# Designing a minibinder against Ruminococcus acylphosphatase

The surface covered by this 85-residue binder is an exposed strand edge and a neighbouring helix of acylphosphatase from Ruminococcus, where charged and nonpolar side chains lie close together. All structures and binding outcomes here are computed, with nothing measured experimentally.

Target sequence: MLTKRKKVRKYIRFYGQVQAVGFRWRTMQAAQLYGATGWVRNEYDDSVSMEIQGTERQIDDVIAALDRGSYIVIERMEVKQLEPVEDENGFRVKYH

Starting binder: ENSYTIRVLPPRKGMTEPLLEIEYPDGNDGESRTLFYFISKDVDAEKVAEEVKKVLPKLDLSKEEERKKLLKAVRKAKKKYKKEQ

In silico complex, binder last:
């Protein structure tokens, strides 16, 4: 019998000092390190949005890495749960 | 009468800032959404939560304009309850 940790998928929108501070690059590095998949994108209202999939711990570790980033100031996050996707690989930056 | 949940969470693993967590239903798709506000360690997060509790029942968080009112209330409370040296 195999025990697997449940993967979840979240949409998260970050507000604060989150653009032009290395946020997206740090997100990609952290997701790669911790094994989360998805994407991150700058928004026109100066926020950053992402979809991220992994265990709750993997996602929390990515967020903690972002919070430690130099010049990054997260004021608030808006979080919505999503249905997981199958066979997603990697984490990428998206553009409009 | 809105019955939103509001909690002060201790800093998550690897972080130094408490969070103010507010959960609300999204009226369009019926699923819950969660707002997290980062409260710096030099601010009394419990007092911020107490102030926000006063306005929260009057707000319909499914509306963006109402979430903007909430943001202003949180910012005001954070300034008011900054810990003194």
């Amino acid at each position: 019998m195999l025990t697997k940790r449940k993967k979840v998928r979240k949409y998260i929108r970050f507000y604060g000092q989150v653009q032009a501070v290395g946020f997206r690059w740090r997100t990609m590095q952290a997701a790669q390190l911790y094994g989360a998949t998805g994407w991150v994108r700058n928004e026109y209202d100066d926020s950053v949005s992402m979809e991220i999939q992994g265990t709750e711990r993997q996602i929390d570790d990515v967020i903690a890495a972002l919070d430690r980033g130099s010049y990054i100031v997260i004021e608030r996050m808006e979080v919505k749960q999503l249905e997981p996707v199958e066979d997603e690989n990697g984490f990428r930056v998206k553009y409009h | 009468e809105n019955s939103y949940t509001i909690r002060v969470l201790p800093p998550r693993k690897g972080m130094t800032e408490p969070l103010l967590e507010i959960e609300y239903p999204d009226g369009n798709d019926g699923e819950s959404r969660t707002l997290f506000y980062f409260i710096s360690k030099d601010v009394d997060a419990e007092k911020v939560a107490e102030e926000v509790k006063k306005v929260l029942p009057k707000l319909d968080l499914s509306k963006e304009e109402e979430r903007k009112k909430l943001l202003k209330a949180v910012r005001k409370a954070k300034k008011k309850y900054k810990k003194e040296q």

The binder's third strand pairs with the target strand running from Ile74 to Gln81, while a binder loop reaches target Asp60, Ala64 and Asp67 on the helix. Each round makes replacements in the template, the best binder so far, and is judged against it.

## Round 1: F38R

Problem: Is the binder weaker or stronger with F38R?

Solution: Much weaker, by prediction. Binder Phe38 packs against target Asp67, Ile74, Glu75 and Met77. Arginine keeps the backbone hydrogen bond with Glu75 and adds a bond to Ile74's backbone, but loses the packing. This partly nonpolar patch seems to suit a ring better than a charge.

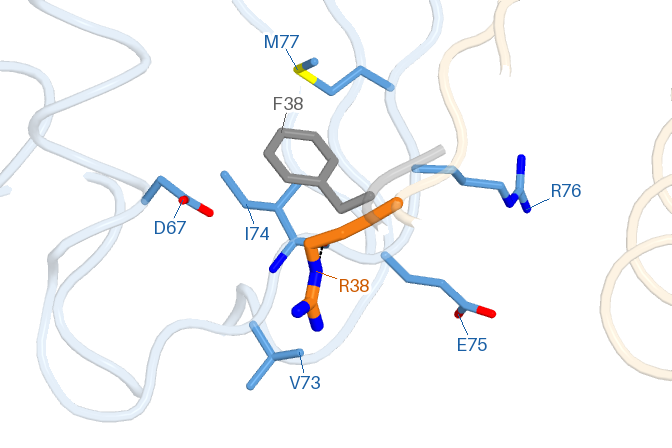
F38R near target Ile74, Glu75 and Met77, with the old side chain gray, the new one orange and target residues blue. The close-ups each come from a single predicted structure, whose polar contacts are dashed; only those that persist from model to model count as bonds in the text.

## Round 2: R12Y, R33D, L35Y, R75N

Problem: Are R12Y, R33D, L35Y and R75N together a gain or a loss?

Solution: A large predicted loss, with no reliable bound arrangement. Binder Arg12 and Arg75 can no longer form their salt bridges to target Asp60 and Glu75. The side chains that packed on target Lys80 and Glu78 change too, so blame cannot be assigned.

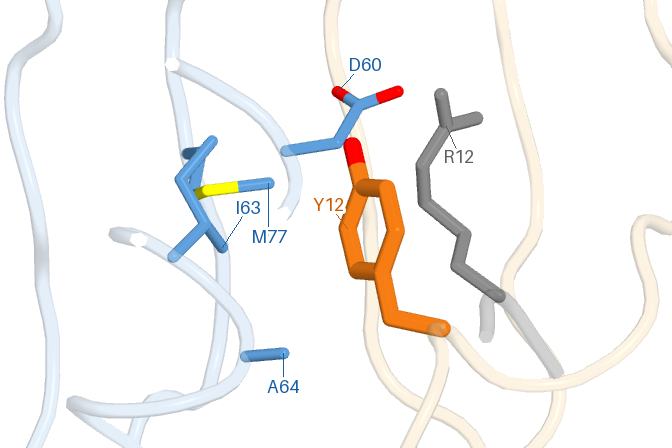
R12Y beside target Asp60, Ile63, Ala64 and Met77.

## Round 3: R75A

Problem: How does R75A compare with the template?

Solution: It is predicted to underperform. Arg75, on the binder's second helix, forms a salt bridge with target Glu75, whereas alanine makes no lasting contact. That bridge apparently outweighs any repulsion from nearby target Arg76.

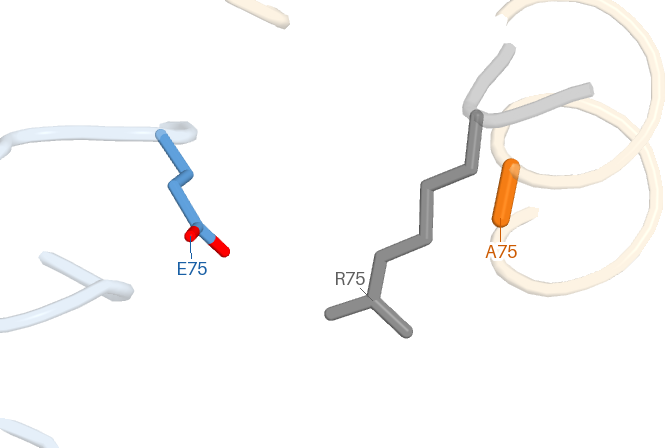
R75A opposite target Glu75.

## Round 4: K13A, F36L, F38L

Problem: Would swapping in K13A, F36L and F38L be an upgrade?

Solution: No, more of a wash in the model, so the template stays. Both leucines preserve the strand pairing, but Leu36 packs only on target Met77 and Leu38 only on target Ile74. Possible compensation comes from removing binder Lys13's charge near target Arg57, and from binder Met15 reaching target Ile63.

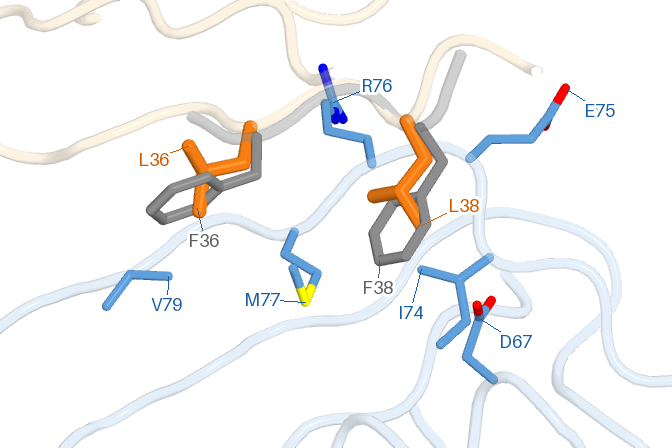
F38L and F36L along target Ile74, Met77 and Val79.

## Round 5: R33L, Y37F, F38I, R67E

Problem: Weaker or stronger with R33L, Y37F, F38I and R67E?

Solution: Predicted weaker. Binder Leu33 packs on target Glu78 and Lys80, and Phe37 still rests on target Arg76. Binder Glu67 bridges to Arg76 but sits near the like-charged Glu78. Meanwhile, Ile38 misses target Asp67 and Met77, and binder Arg75 loses its bridge. These losses may outweigh the gains.

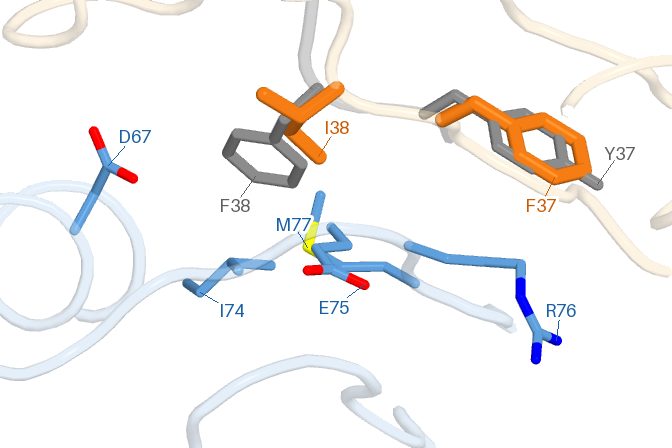
F38I and Y37F near target Ile74, Glu75 and Arg76.

## Round 6: R12Q, L35K, R67F, L71E

Problem: Do R12Q, L35K, R67F and L71E bring a gain or a loss?

Solution: A heavy computed loss, leaving the binder's placement uncertain. Gln12 lacks the charge that paired with target Asp60, and the binder leucines that packed on target Glu78 and Arg76 both become charged. Any of the four replacements could contribute.

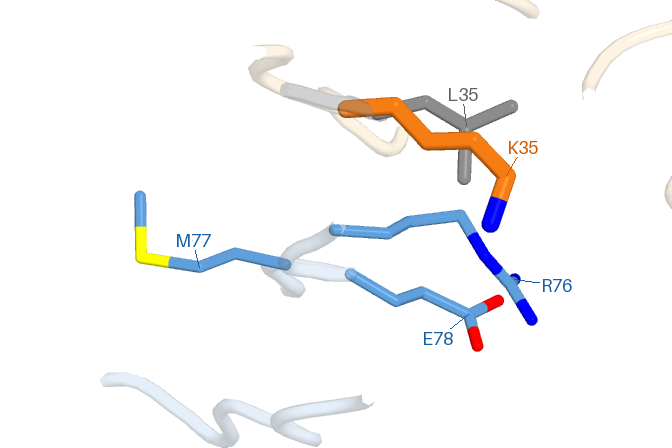
L35K facing target Arg76, Met77 and Glu78.

## Round 7: R67Y

Problem: How does R67Y fare against the template?

Solution: It is expected to outperform it, and becomes the new template. Binder Arg67 only grazes target Glu78, whereas tyrosine packs against it and forms a hydrogen bond. Binder Tyr37 also gains a hydrogen bond and packing with target Glu75, while Leu35 shifts from Glu78 to target Arg76. The closer fit plausibly explains the gain.

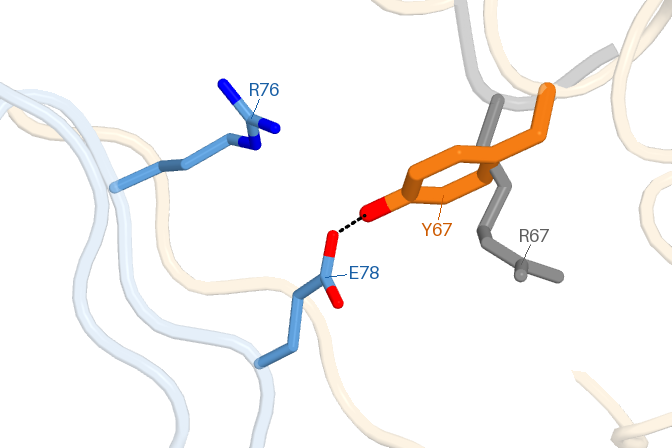
R67Y beside target Arg76 and Glu78.

## Round 8: R12N, M15H, E17H, D26M

Problem: Suppose R12N, M15H, E17H and D26M go in: is that an upgrade?

Solution: No, a predicted downgrade. Binder Asn12 loses the bridge to target Asp60, and both histidines merely brush target Asp67, where Met15 had packed. Target Lys80 loses its bridges to binder Asp26 and Glu31. New hydrogen bonds from binder Thr16 to Asp67 seem insufficient compensation.

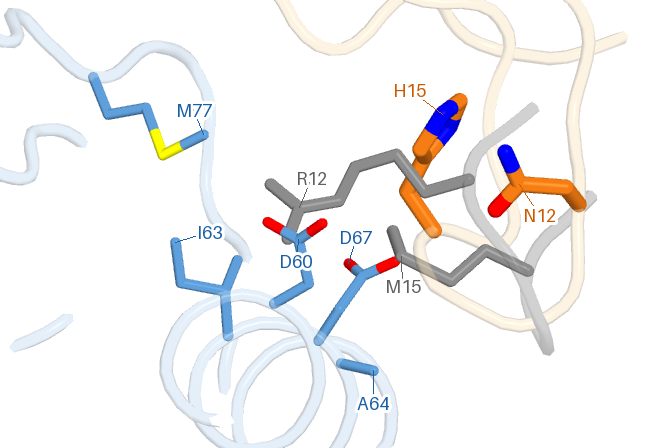
M15H and R12N near target Asp60, Ala64 and Asp67.

## Round 9: E31K, F36W, Y37S

Problem: Is binding weaker or stronger with E31K, F36W and Y37S?

Solution: Far weaker, as modelled. Binder Lys31 trades a bridge with target Lys80 for one with Glu83. Trp36 keeps target Met77 but loses Val79, and little Ser37 scarcely reaches target Glu75 and Arg76. Binder Arg75's bridge also disappears, so the damage may be shared.

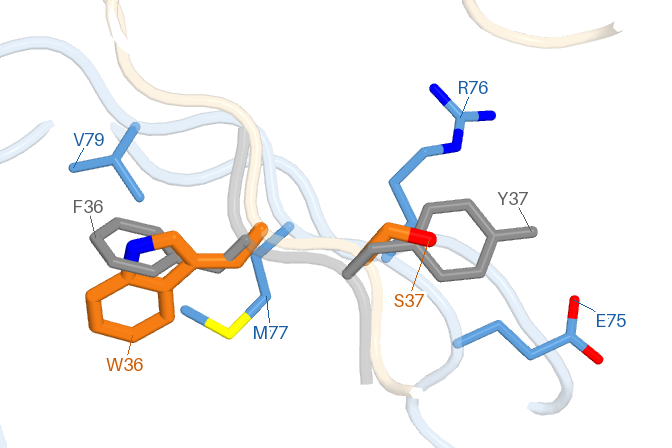
F36W and Y37S along target Glu75, Arg76, Met77 and Val79.

## Round 10: L35F, F36M, R75E

Problem: Is the variant with L35F, F36M and R75E a gain or a loss?

Solution: A large expected loss, with no dependable model of the complex. Two packing side chains on the binder's strand change, and a negative charge replaces the partner of target Glu75. Repulsion there is plausible, though not tested alone.

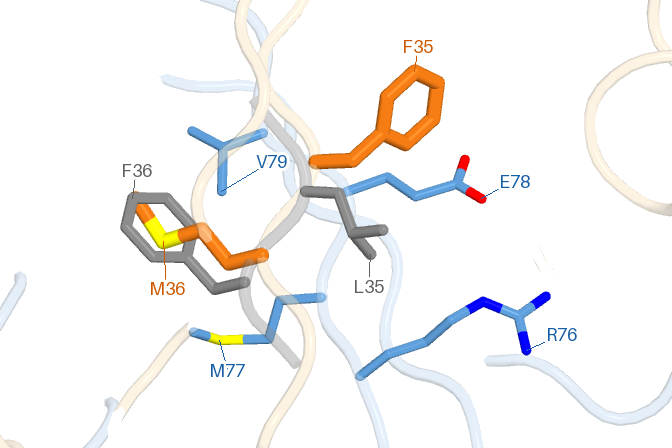
F36M and L35F opposite target Arg76, Met77, Glu78 and Val79.

## Round 11: L71K

Problem: How does L71K measure up to the template?

Solution: It is predicted to fall far short, and no convincing bound position emerges. Leu71, on the binder's second helix, packs against target Arg76. Lysine probably spoils that nonpolar contact while bringing two positive charges together.

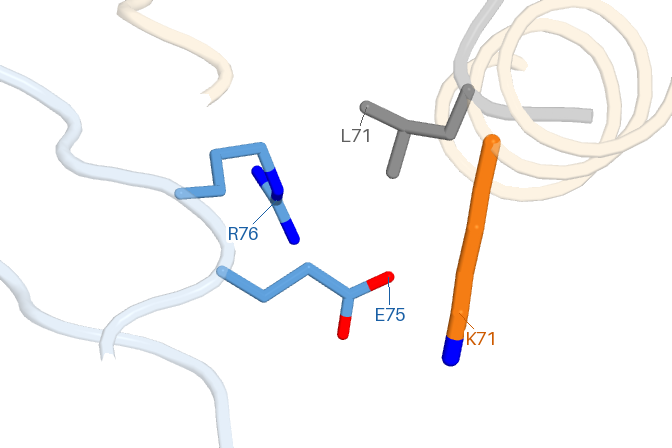
L71K near target Glu75 and Arg76.

## Round 12: E17R, F36Y, K41P, Y67R

Problem: Would E17R, F36Y, K41P and Y67R make an upgrade?

Solution: Yes, a predicted upgrade, and all four enter the template. Binder Glu17 sat near the like-charged target Asp67; arginine instead forms a salt bridge there and hydrogen-bonds to target Ile74's backbone. Tyr36 retains packing on target Met77 and Val79, Pro41 makes no stable contact, and restoring binder Arg67 surrenders the contacts gained in round 7. The charge reversal is a likely contributor, but is not isolated.

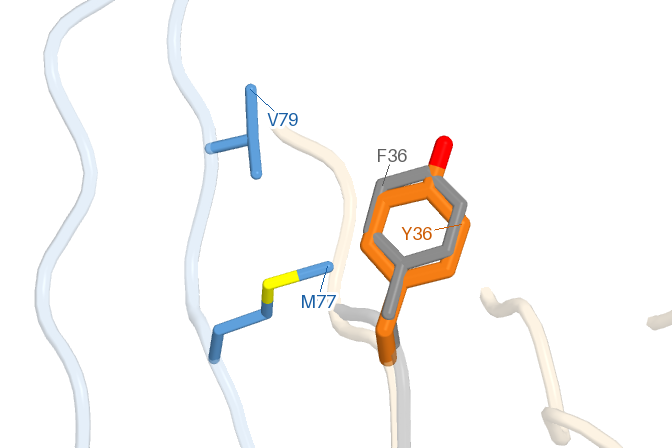
F36Y against target Met77 and Val79.

## Round 13: K68Q

Problem: Weaker or stronger with K68Q?

Solution: Neither, by prediction, so the template keeps Lys68. This binder lysine has no persistent target contact and glutamine just skims target Arg76, suggesting a peripheral position.

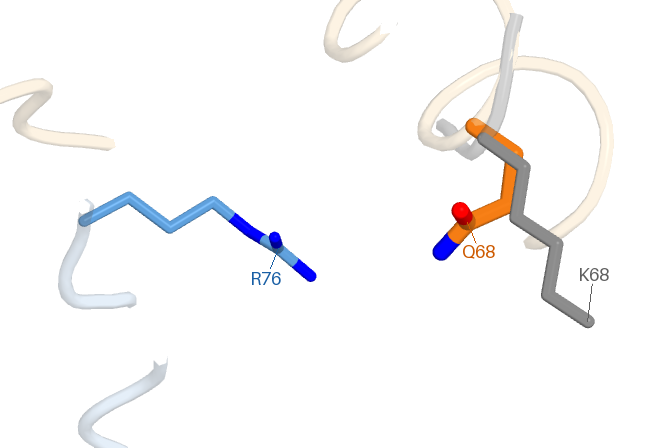
K68Q near target Arg76.

## Round 14: P18A, G27K, A45P

Problem: Do P18A, G27K and A45P amount to a gain or a loss?

Solution: A computed gain, and all three join the template. None of these binder positions touches the target consistently, before or after. Elsewhere, binder Phe38 regains packing on target Asp67, Lys13 is no longer close to target Arg57, and Met15 leaves target Ile63. The contacts offer no clear explanation.

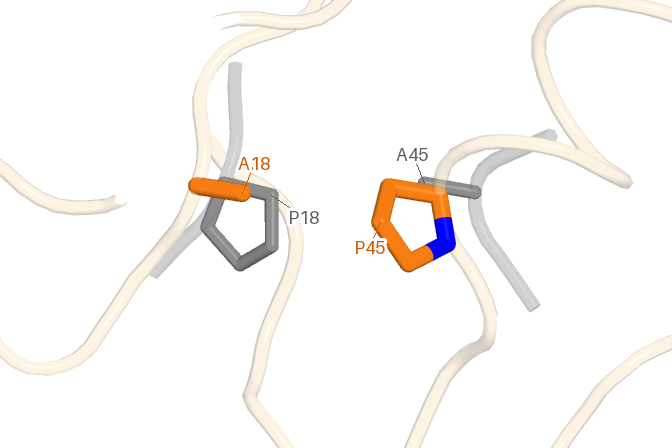
P18A and A45P, with no target residue close enough to draw.

## Round 15: T34H

Problem: How does T34H compare with the template?

Solution: It is expected to underperform. Histidine keeps the binder's backbone hydrogen bond with target Val79, but binder Glu31 loses its bridge to target Lys80. That may be the cost, or threonine may simply suit a strand better.

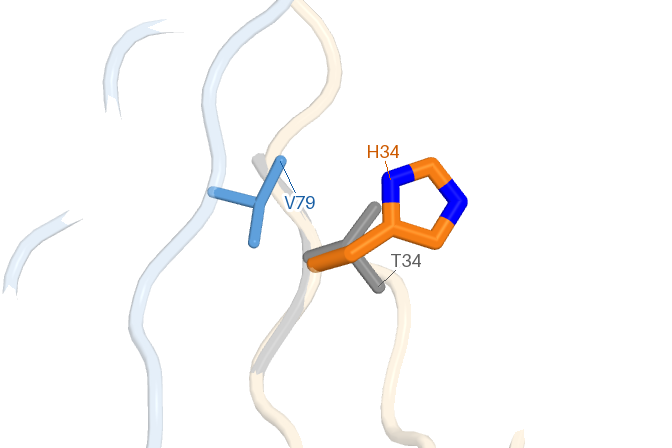
T34H across from target Val79.

## Round 16: R12H, F38A, R75V

Problem: Suppose R12H, F38A and R75V are swapped in: is that an upgrade?

Solution: No, a modelled downgrade. Binder His12 and Val75 give up the bridges to target Asp60 and Glu75. Ala38 keeps its backbone bond but packs only on Glu75, and bridges to target Glu78 and Lys80 also vanish. The losses probably add up.

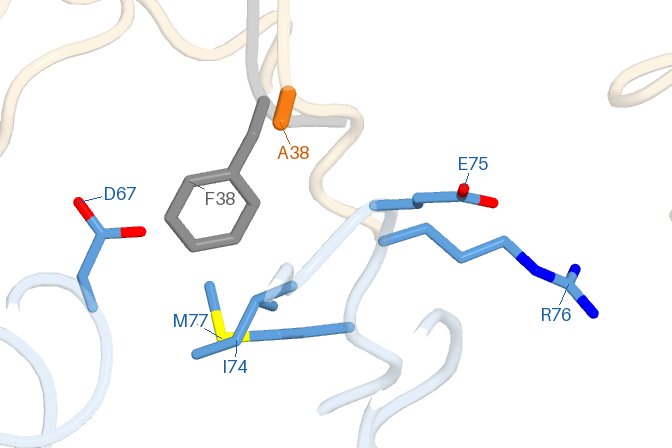
F38A near target Asp67, Ile74, Glu75 and Met77.

## The final design

The best binder comes from round 14 and differs from the start by E17R, P18A, G27K, F36Y, K41P and A45P. It is predicted to bind far better, with a confidently modelled interface.

Final binder: ENSYTIRVLPPRKGMTRALLEIEYPDKNDGESRTLYYFISPDVDPEKVAEEVKKVLPKLDLSKEEERKKLLKAVRKAKKKYKKEQ

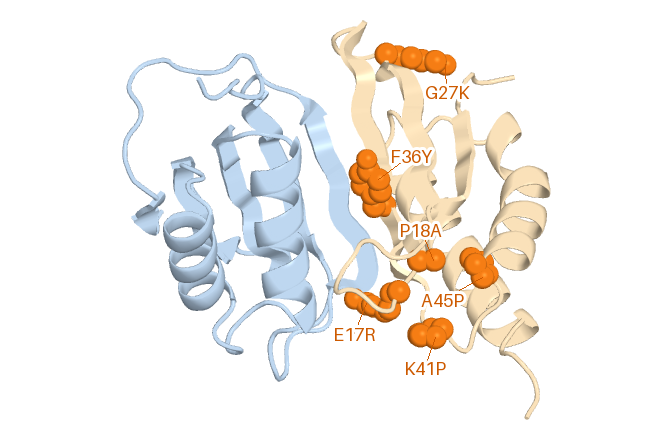
The final complex, target pale blue and binder pale orange, with side chains that differ from the start as orange spheres.

## What this target wants

The predictions favor a binder strand whose positions 34, 36 and 38 pair with the backbone of target Val79, Met77 and Glu75. Phenylalanine at 38 and phenylalanine or tyrosine at 36 pack most broadly, although leucines are tolerated in one combination. Binder Leu71 and Tyr37 cover target Arg76, Leu35 rests on target Glu78, and Met15 lies on the target helix.

Around this core, they favor complementary charges: binder Arg12, Arg17 and Arg75 facing target Asp60, Asp67 and Glu75, and binder Asp29 and Glu31 facing target Lys80. Binder position 67 can meet target Glu78 with tyrosine or arginine.

The single replacements predicted to hurt show most clearly what to avoid in the binder: arginine at 38, lysine at 71, histidine at 34 and alanine at 75.